The target was a helix-turn-helix protein from Pseudomonas.

Target sequence: MTPDEAIGIAIRQSRMAQRLAQEEIGASQSFVSDVERGKKSLTVQRLDAFAKTLGIQPSTLMIHAALISQPEMTIDELFETVRSELRRSCIDSQPPPSLAK

Starting nanobody (VHH), numbered sequentially along the chain: EVQLVESGGGLVQPGRSLTLSCAASGFTIEYDVMGWYRQAPGKQRELVAAIFNSRTKYADSVKGRFTISRDNAKNSIYLQMNSLRPEDTALYYCALQFVPVDIGSVSAVDYWGQGTQVTVSS

Predicted structure:
């Protein structure tokens, strides 16, 4: 499954959970259909626009897509992975602890 | 239009088997969470089994006796119920959930079928 396919499924599922038609999410029906089928790649700006129309954060769509592409992983496992990765980034960007006396 | 149609319920003796079917229309079930829930008289609706891709979840009371399966070509899910007991008597519902979060929670279900009755008695 490609990233474009996974994000497309997530957008379709989010839209259907809200009972919205394809023409109701801020772009032409044909463009939305192509995105949902993974035939179009989204820019970050376009992803943000869809998320706003759906009333969710762009990160929610990315997490949803990850759960589709890695179906053996629960949301709790994914959040623990993300938390761990963010801590490593923050630790790497922080100065070493001072042992000043 | 999303529709879920259950079939295969009936009256059976304890120890016998039944297979429930749920045919879905208006969408393709390949990437959705599908499940079976049941409600006995005077009880709350409860998870029986759920399937998401190849991953399954079962209520403790049915583990080892019931098996959920999915046939994407027929856009259908099934529940094989073996070694049926009187306490399995309930109305069995097919359920559709779009977001794979809180699988097994009634509040996470987006669409319900009408239900099929299973009665297990002598």

All structures and binding outcomes here are computational predictions, and none was measured in an assay.

The first variant combined F98S and Y111F in CDR3, and predicted binding was weaker than for the starting design. Phe98 had rested against target Gln13, Met16 and Ala17, with a backbone hydrogen bond to Gln13, whereas serine kept only some packing on Gln13. Removing the Tyr111 hydroxyl cost a hydrogen bond to target Arg19, although the ring stayed against it and also reached Met16. Either change could have been responsible, and the starting design remained the current lead.

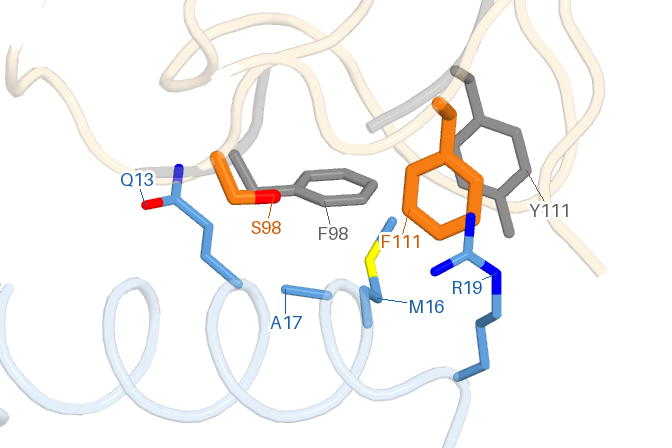
F98S and Y111F beside target Gln13, Met16, Ala17 and Arg19, with old side chains gray, new ones orange and target residues blue. In every panel, a dashed line is a polar contact in that particular model; only those that persist from model to model count as bonds in the text.

The predicted affinity conferred by P100G, also in CDR3, trailed that of the current lead by a wide margin. Proline had sat against target Leu67, but glycine found no lasting contact. Binder Val99 also came off target His64, and binder Phe52 off target Ile68 and Pro71. Proline restricts the backbone where glycine frees it, so the ring probably helped shape the loop as well as supplying nonpolar surface.

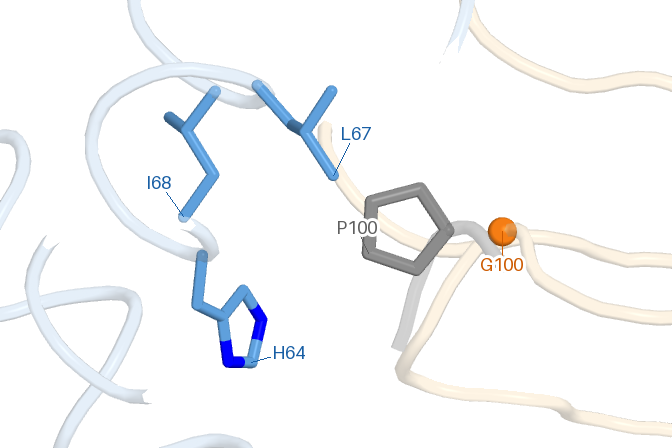
P100G with target His64, Leu67 and Ile68.

Pairing D32H in CDR1 with F98Q in CDR3 produced much weaker modelled binding. Asp32 had formed a salt bridge with target Arg12 and a hydrogen bond with Gln13, near the helical surface covered by binder Phe98. This variant could not be placed reliably on the target, so there were no trustworthy new contacts to explain the loss.

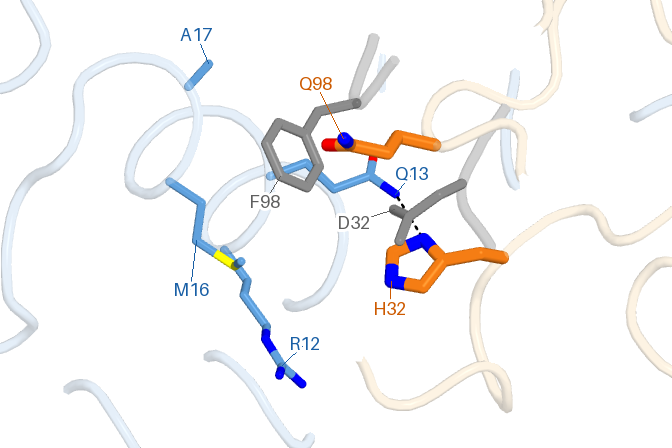
F98Q and D32H with target Arg12, Gln13, Met16 and Ala17.

With V101W and Y111W in CDR3, the nanobody was predicted to rank far below the current lead. Val101 had touched target Ile75, and tryptophan reached His64 and Leu67 as well. However, binder Val99 lost target His64 and binder Phe52 lost target Ile68, while Trp111 lay against target Arg19 without tyrosine's hydrogen bond. The bulkier rings may have unsettled the surrounding fit, though their effects could not be separated.

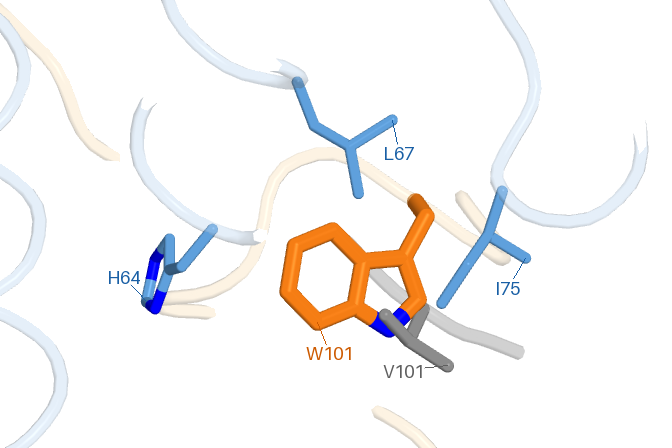
V101W with target His64, Leu67 and Ile75.

The computed effect of D110E in CDR3 was that binding got neither appreciably stronger nor weaker. Glutamate kept the backbone hydrogen bond to target Arg19, and its longer side chain added a salt bridge there and touched target Ala17. The cost of desolvating and ordering a flexible charged group may have offset those gains. Asp110 stayed.

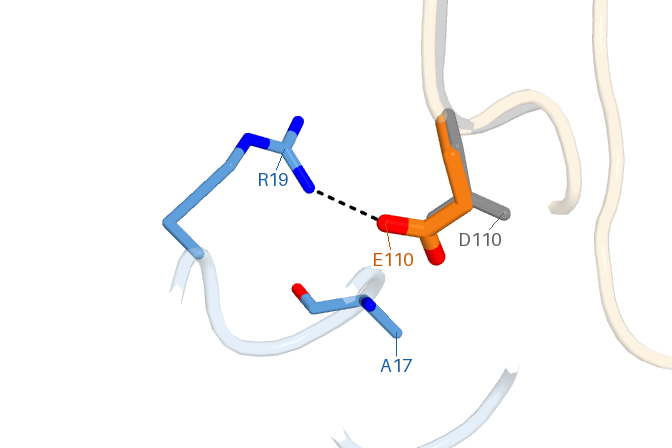
D110E with target Ala17 and Arg19.

Next came N53R in CDR2, and predicted affinity improved. Asparagine had simply leaned on target Pro71. Arginine preserved that contact and added a hydrogen bond to the backbone of target Ile68, near where a helix gives way to a loop. Carbonyls at helix ends are often available to a long hydrogen bond donor, which plausibly explained the gain. This variant became the current lead.

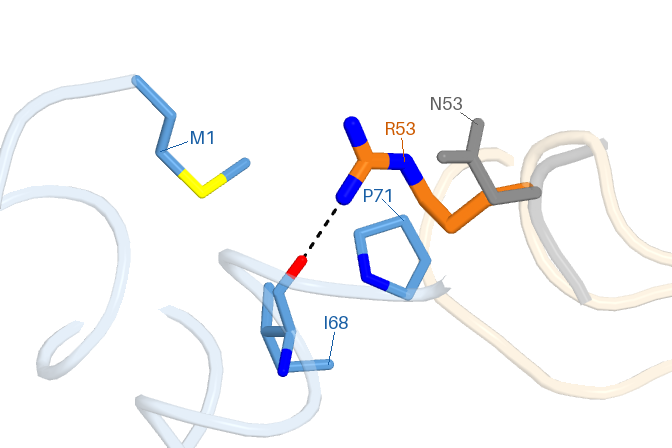
N53R with target Met1, Ile68 and Pro71.

Binding after F52M in CDR2 and D110E in CDR3 was predicted to be weaker. Phe52 had covered target Ile68 and Pro71, but methionine held only Pro71. Glu110 again added contacts with target Ala17 and Arg19. Since D110E alone had been roughly neutral in the earlier background, trading the flat aromatic ring for a flexible chain was the likelier cause. Neither change was kept.

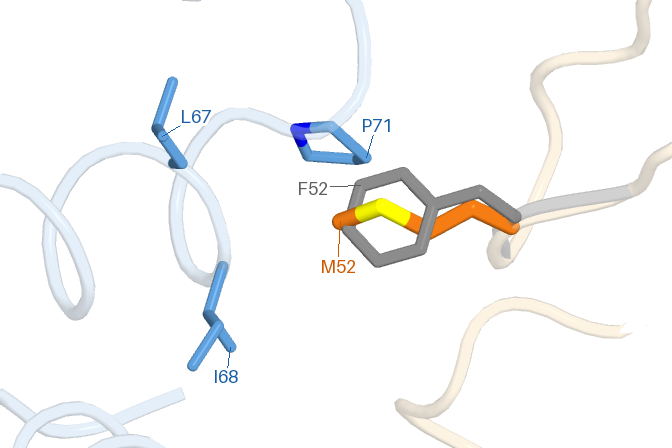
F52M with target Leu67, Ile68 and Pro71.

The modelled affinity conferred by S54R in CDR2 and V99I in CDR3 exceeded that of the current lead. Ser54 had lacked a stable partner, whereas arginine reached target Glu72 to form a salt bridge. Val99 had faced target His64, but isoleucine settled against Gln13 and Ala17, and binder Pro100 took up the His64 contact. The charge pair, the rearranged packing or both could have helped, and both changes were carried forward.

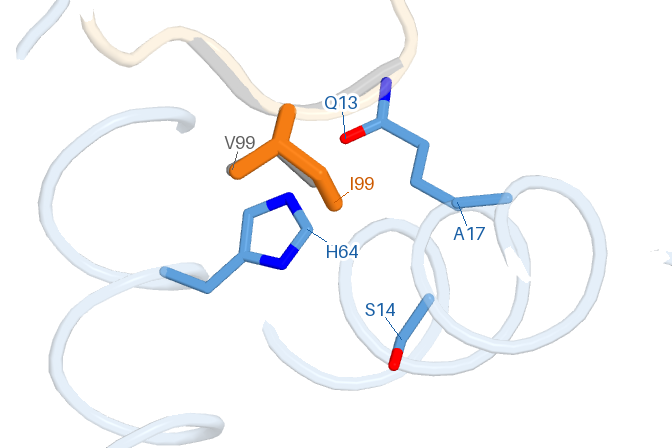
V99I with target Gln13, Ser14, Ala17 and His64.

What R53G in CDR2 and I99N in CDR3 produced was far weaker predicted binding. Glycine gave up the hydrogen bond to the backbone of target Ile68 and only grazed Pro71. Asn99 left target Gln13 and Ala17 for a marginal contact with His64, which binder Pro100 no longer reached. Losing a long donor in one loop and a branched hydrophobe in another could each have contributed.

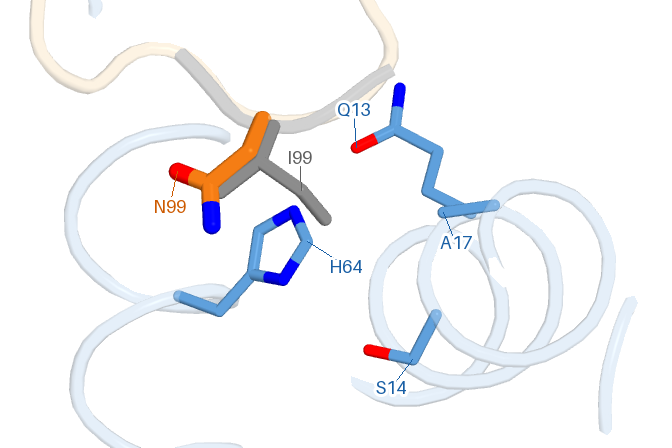
I99N with target Gln13, Ser14, Ala17 and His64.

With I99L alone, the nanobody was expected to rank below the current lead. Leucine turned to target His64, as valine had, and left Gln13 and Ala17. Binder Pro100 shifted from target His64 to Ile68, and a contact gained between binder Phe27 and target Met16 did not compensate. Because leucine and isoleucine are isomers, this pointed to shape: isoleucine seemed to combine a branch near the backbone with enough reach, and it was retained.

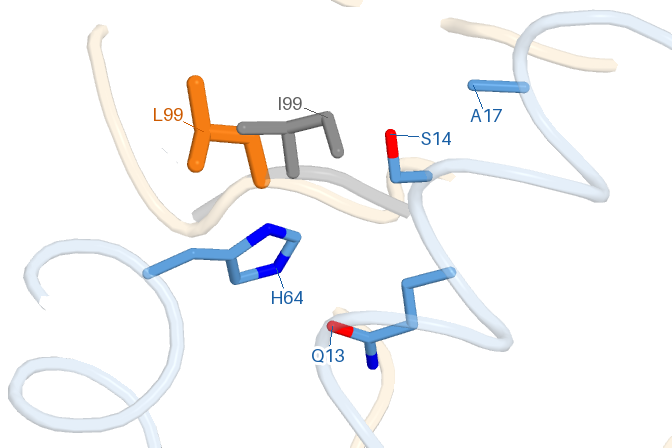
I99L with target Gln13, Ser14, Ala17 and His64.

The expected effect of R54K in CDR2 was that binding stayed about the same. Lysine lost the salt bridge to target Glu72 and found no consistent replacement. That particular bridge therefore seemed to be worth little, although a positive charge nearby might still have been useful. The current lead kept Arg54.

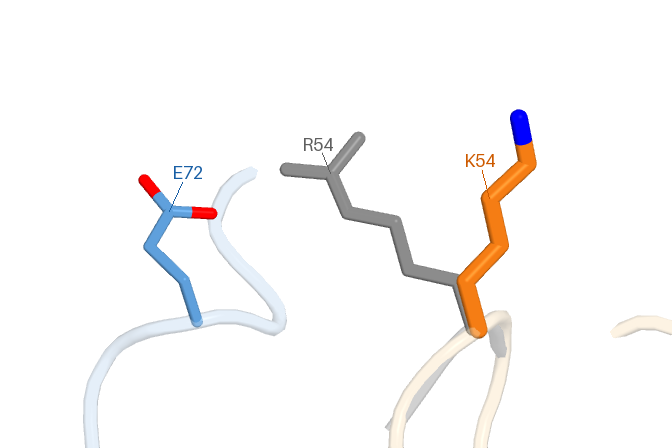
R54K with target Glu72.

Then came D32A in CDR1 with R55S in CDR2, and computed affinity improved. Asp32 had been hydrogen bonded to target Gln13, and Arg55 to the backbone of target Pro71, and the smaller replacements hardly reached those partners. Elsewhere, binder Phe27 gained packing on target Gln13 and Met16, and binder Tyr31 on target Ile68, while binder Phe52 left target Ile68 and Pro71. Better seating of the CDR1 aromatics may have outweighed the lost hydrogen bonds. This variant became the current lead.

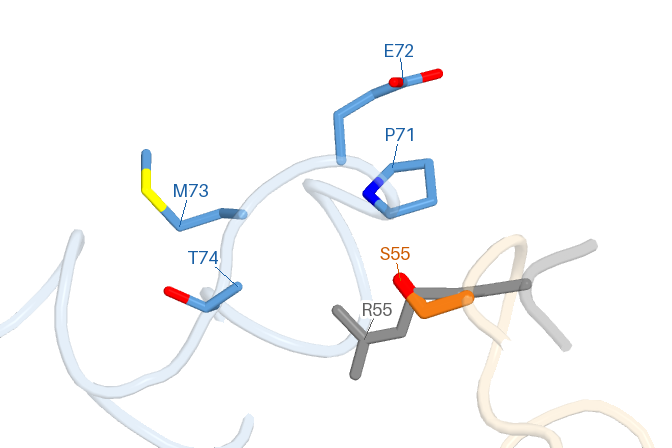
R55S with target Pro71, Glu72, Met73 and Thr74.

Binding after I99S and D110Y in CDR3 was modelled as much weaker. Ile99 had been resting on target Ala17, while serine merely brushed His64. Tyr110 touched target Ala17 and kept the backbone hydrogen bond to Arg19, but could not replace the salt bridge that Asp110 had by then formed there. Target Gln13 also lost its packing with binder Phe27 and its backbone hydrogen bond with binder Phe98, and binder Pro100 left target His64. The disruption apparently spread beyond the changed positions.

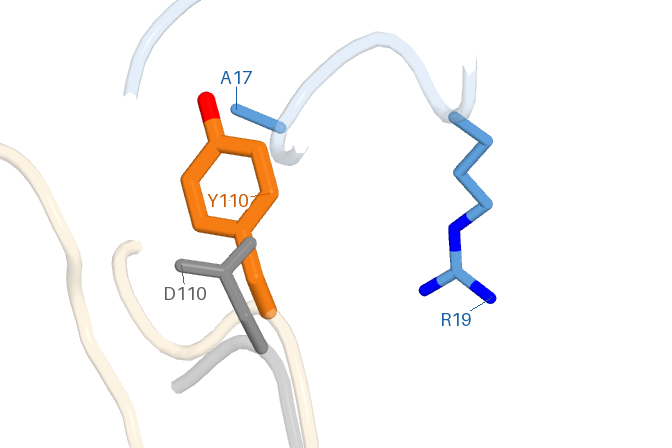
D110Y with target Ala17 and Arg19.

The predicted affinity conferred by A32D, a reversion in CDR1, trailed that of the current lead. Aspartate restored a salt bridge to target Arg12 and a hydrogen bond to Gln13, yet binder Phe27 lost target Gln13 and Met16, and binder Tyr31 lost target Ile68. This isolated position 32 and supported keeping alanine. The polar contacts probably did not repay the cost of desolvating a carboxylate and giving up aromatic packing.

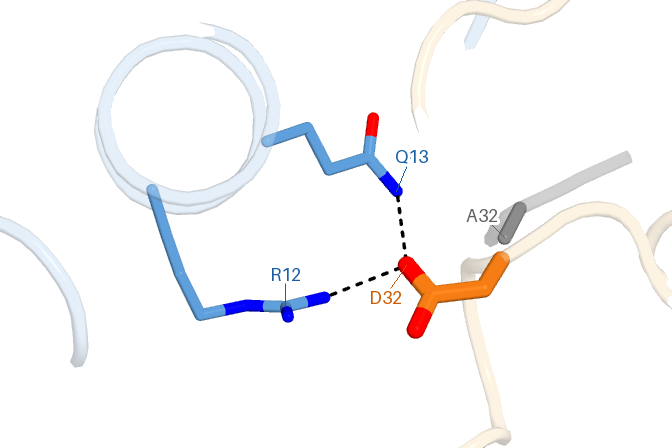
A32D with target Arg12 and Gln13.

Combining F27N in CDR1 with F52P in CDR2 produced far weaker computed binding. Asn27 stayed on target Met16 and hydrogen bonded to Arg12, but lost the ring's contact with Gln13. Phe52 had by now moved onto target Leu67, whereas proline made no persistent contact and may have distorted the loop. CDR3 shifted too, with Phe98 losing its hydrogen bond to target Gln13 and Ile99 moving from target Ala17 to His64. Neither change could be blamed alone.

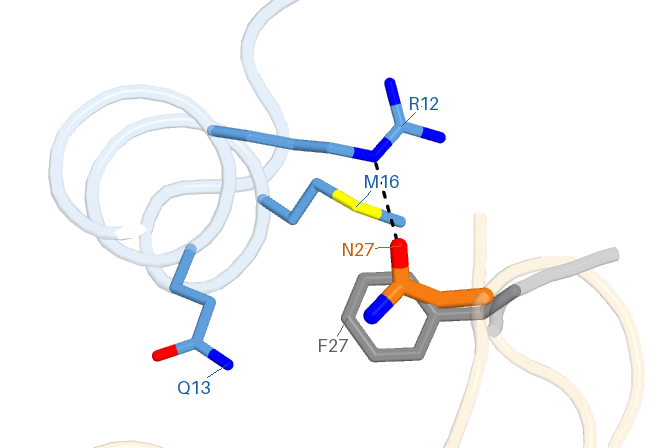
F27N with target Arg12, Gln13 and Met16.

With F52L in CDR2 and Y111Q in CDR3, the nanobody's predicted binding ranked far below that of the current lead. Leucine touched target Pro71 in place of Leu67, and glutamine scarcely met target Arg19, against which the tyrosine ring had lain. Binder Arg53 gained a hydrogen bond to the backbone of target Ser69, but target Gln13 lost its packing with binder Phe27 and its hydrogen bond with binder Phe98. Aromatic faces suit arginine's flat guanidinium group, so glutamine may have been a poor substitute.

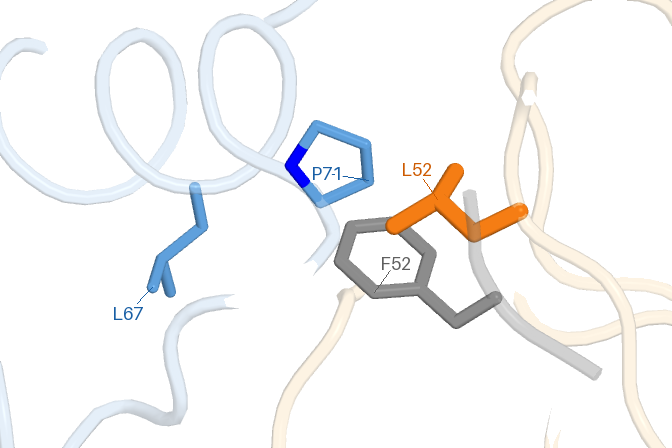
F52L with target Leu67 and Pro71.

The predicted effect of A32D in CDR1 with F52L in CDR2 was that binding got weaker. Asp32 again engaged target Arg12 and Gln13, and Leu52 again took target Pro71 in place of Leu67. Binder Arg53 and Ser55 gained contacts around that target loop, but binder Phe27 came off target Gln13 and Met16, and binder Phe98 lost its backbone hydrogen bond. The milder drop hinted that Y111Q had mattered in the previous variant, although F52L was never tried alone.

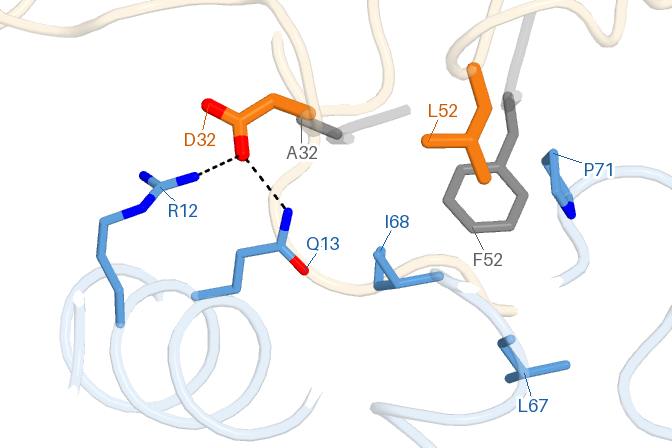
F52L and A32D with target Arg12, Gln13, Leu67, Ile68 and Pro71.

The best design overall carried D32A, N53R, S54R, R55S and V99I. It had a confidently modelled interface and was predicted to bind far better than the starting nanobody.

Final sequence: EVQLVESGGGLVQPGRSLTLSCAASGFTIEYAVMGWYRQAPGKQRELVAAIFRRSTKYADSVKGRFTISRDNAKNSIYLQMNSLRPEDTALYYCALQFIPVDIGSVSAVDYWGQGTQVTVSS

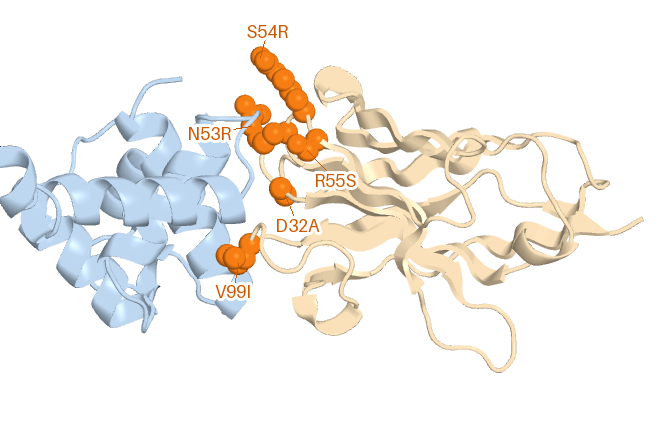
The whole final complex, with the target pale blue, the binder pale orange and side chains that differ from the start shown as orange spheres.

The predictions favored aromatic and nonpolar coverage of the target helix bearing Ile9, Gln13, Met16 and Ala17, supplied by binder Phe27, Tyr31, Phe98 and Ile99. Single changes supported isoleucine over leucine at binder position 99, and a small alanine over aspartate at 32. Against target His64 and Leu67, they favored a rigid Pro100, with Phe52 also resting on Leu67, although evidence for that ring came only from paired changes.

Around this core, the models preferred a long donor, binder Arg53, reaching the backbone of target Ile68. They accepted arginine or lysine at binder position 54, near target Glu72, and serine at 55. Target Arg19 was best served by an acidic residue at binder position 110 and tyrosine at 111. The predictions argued against glycine at 100 and, with the uncertainty of paired changes, against polar replacements at 27, 98 or 99 and tryptophans at 101 and 111. They gave no support to adding a salt bridge at the expense of aromatic packing around target Gln13.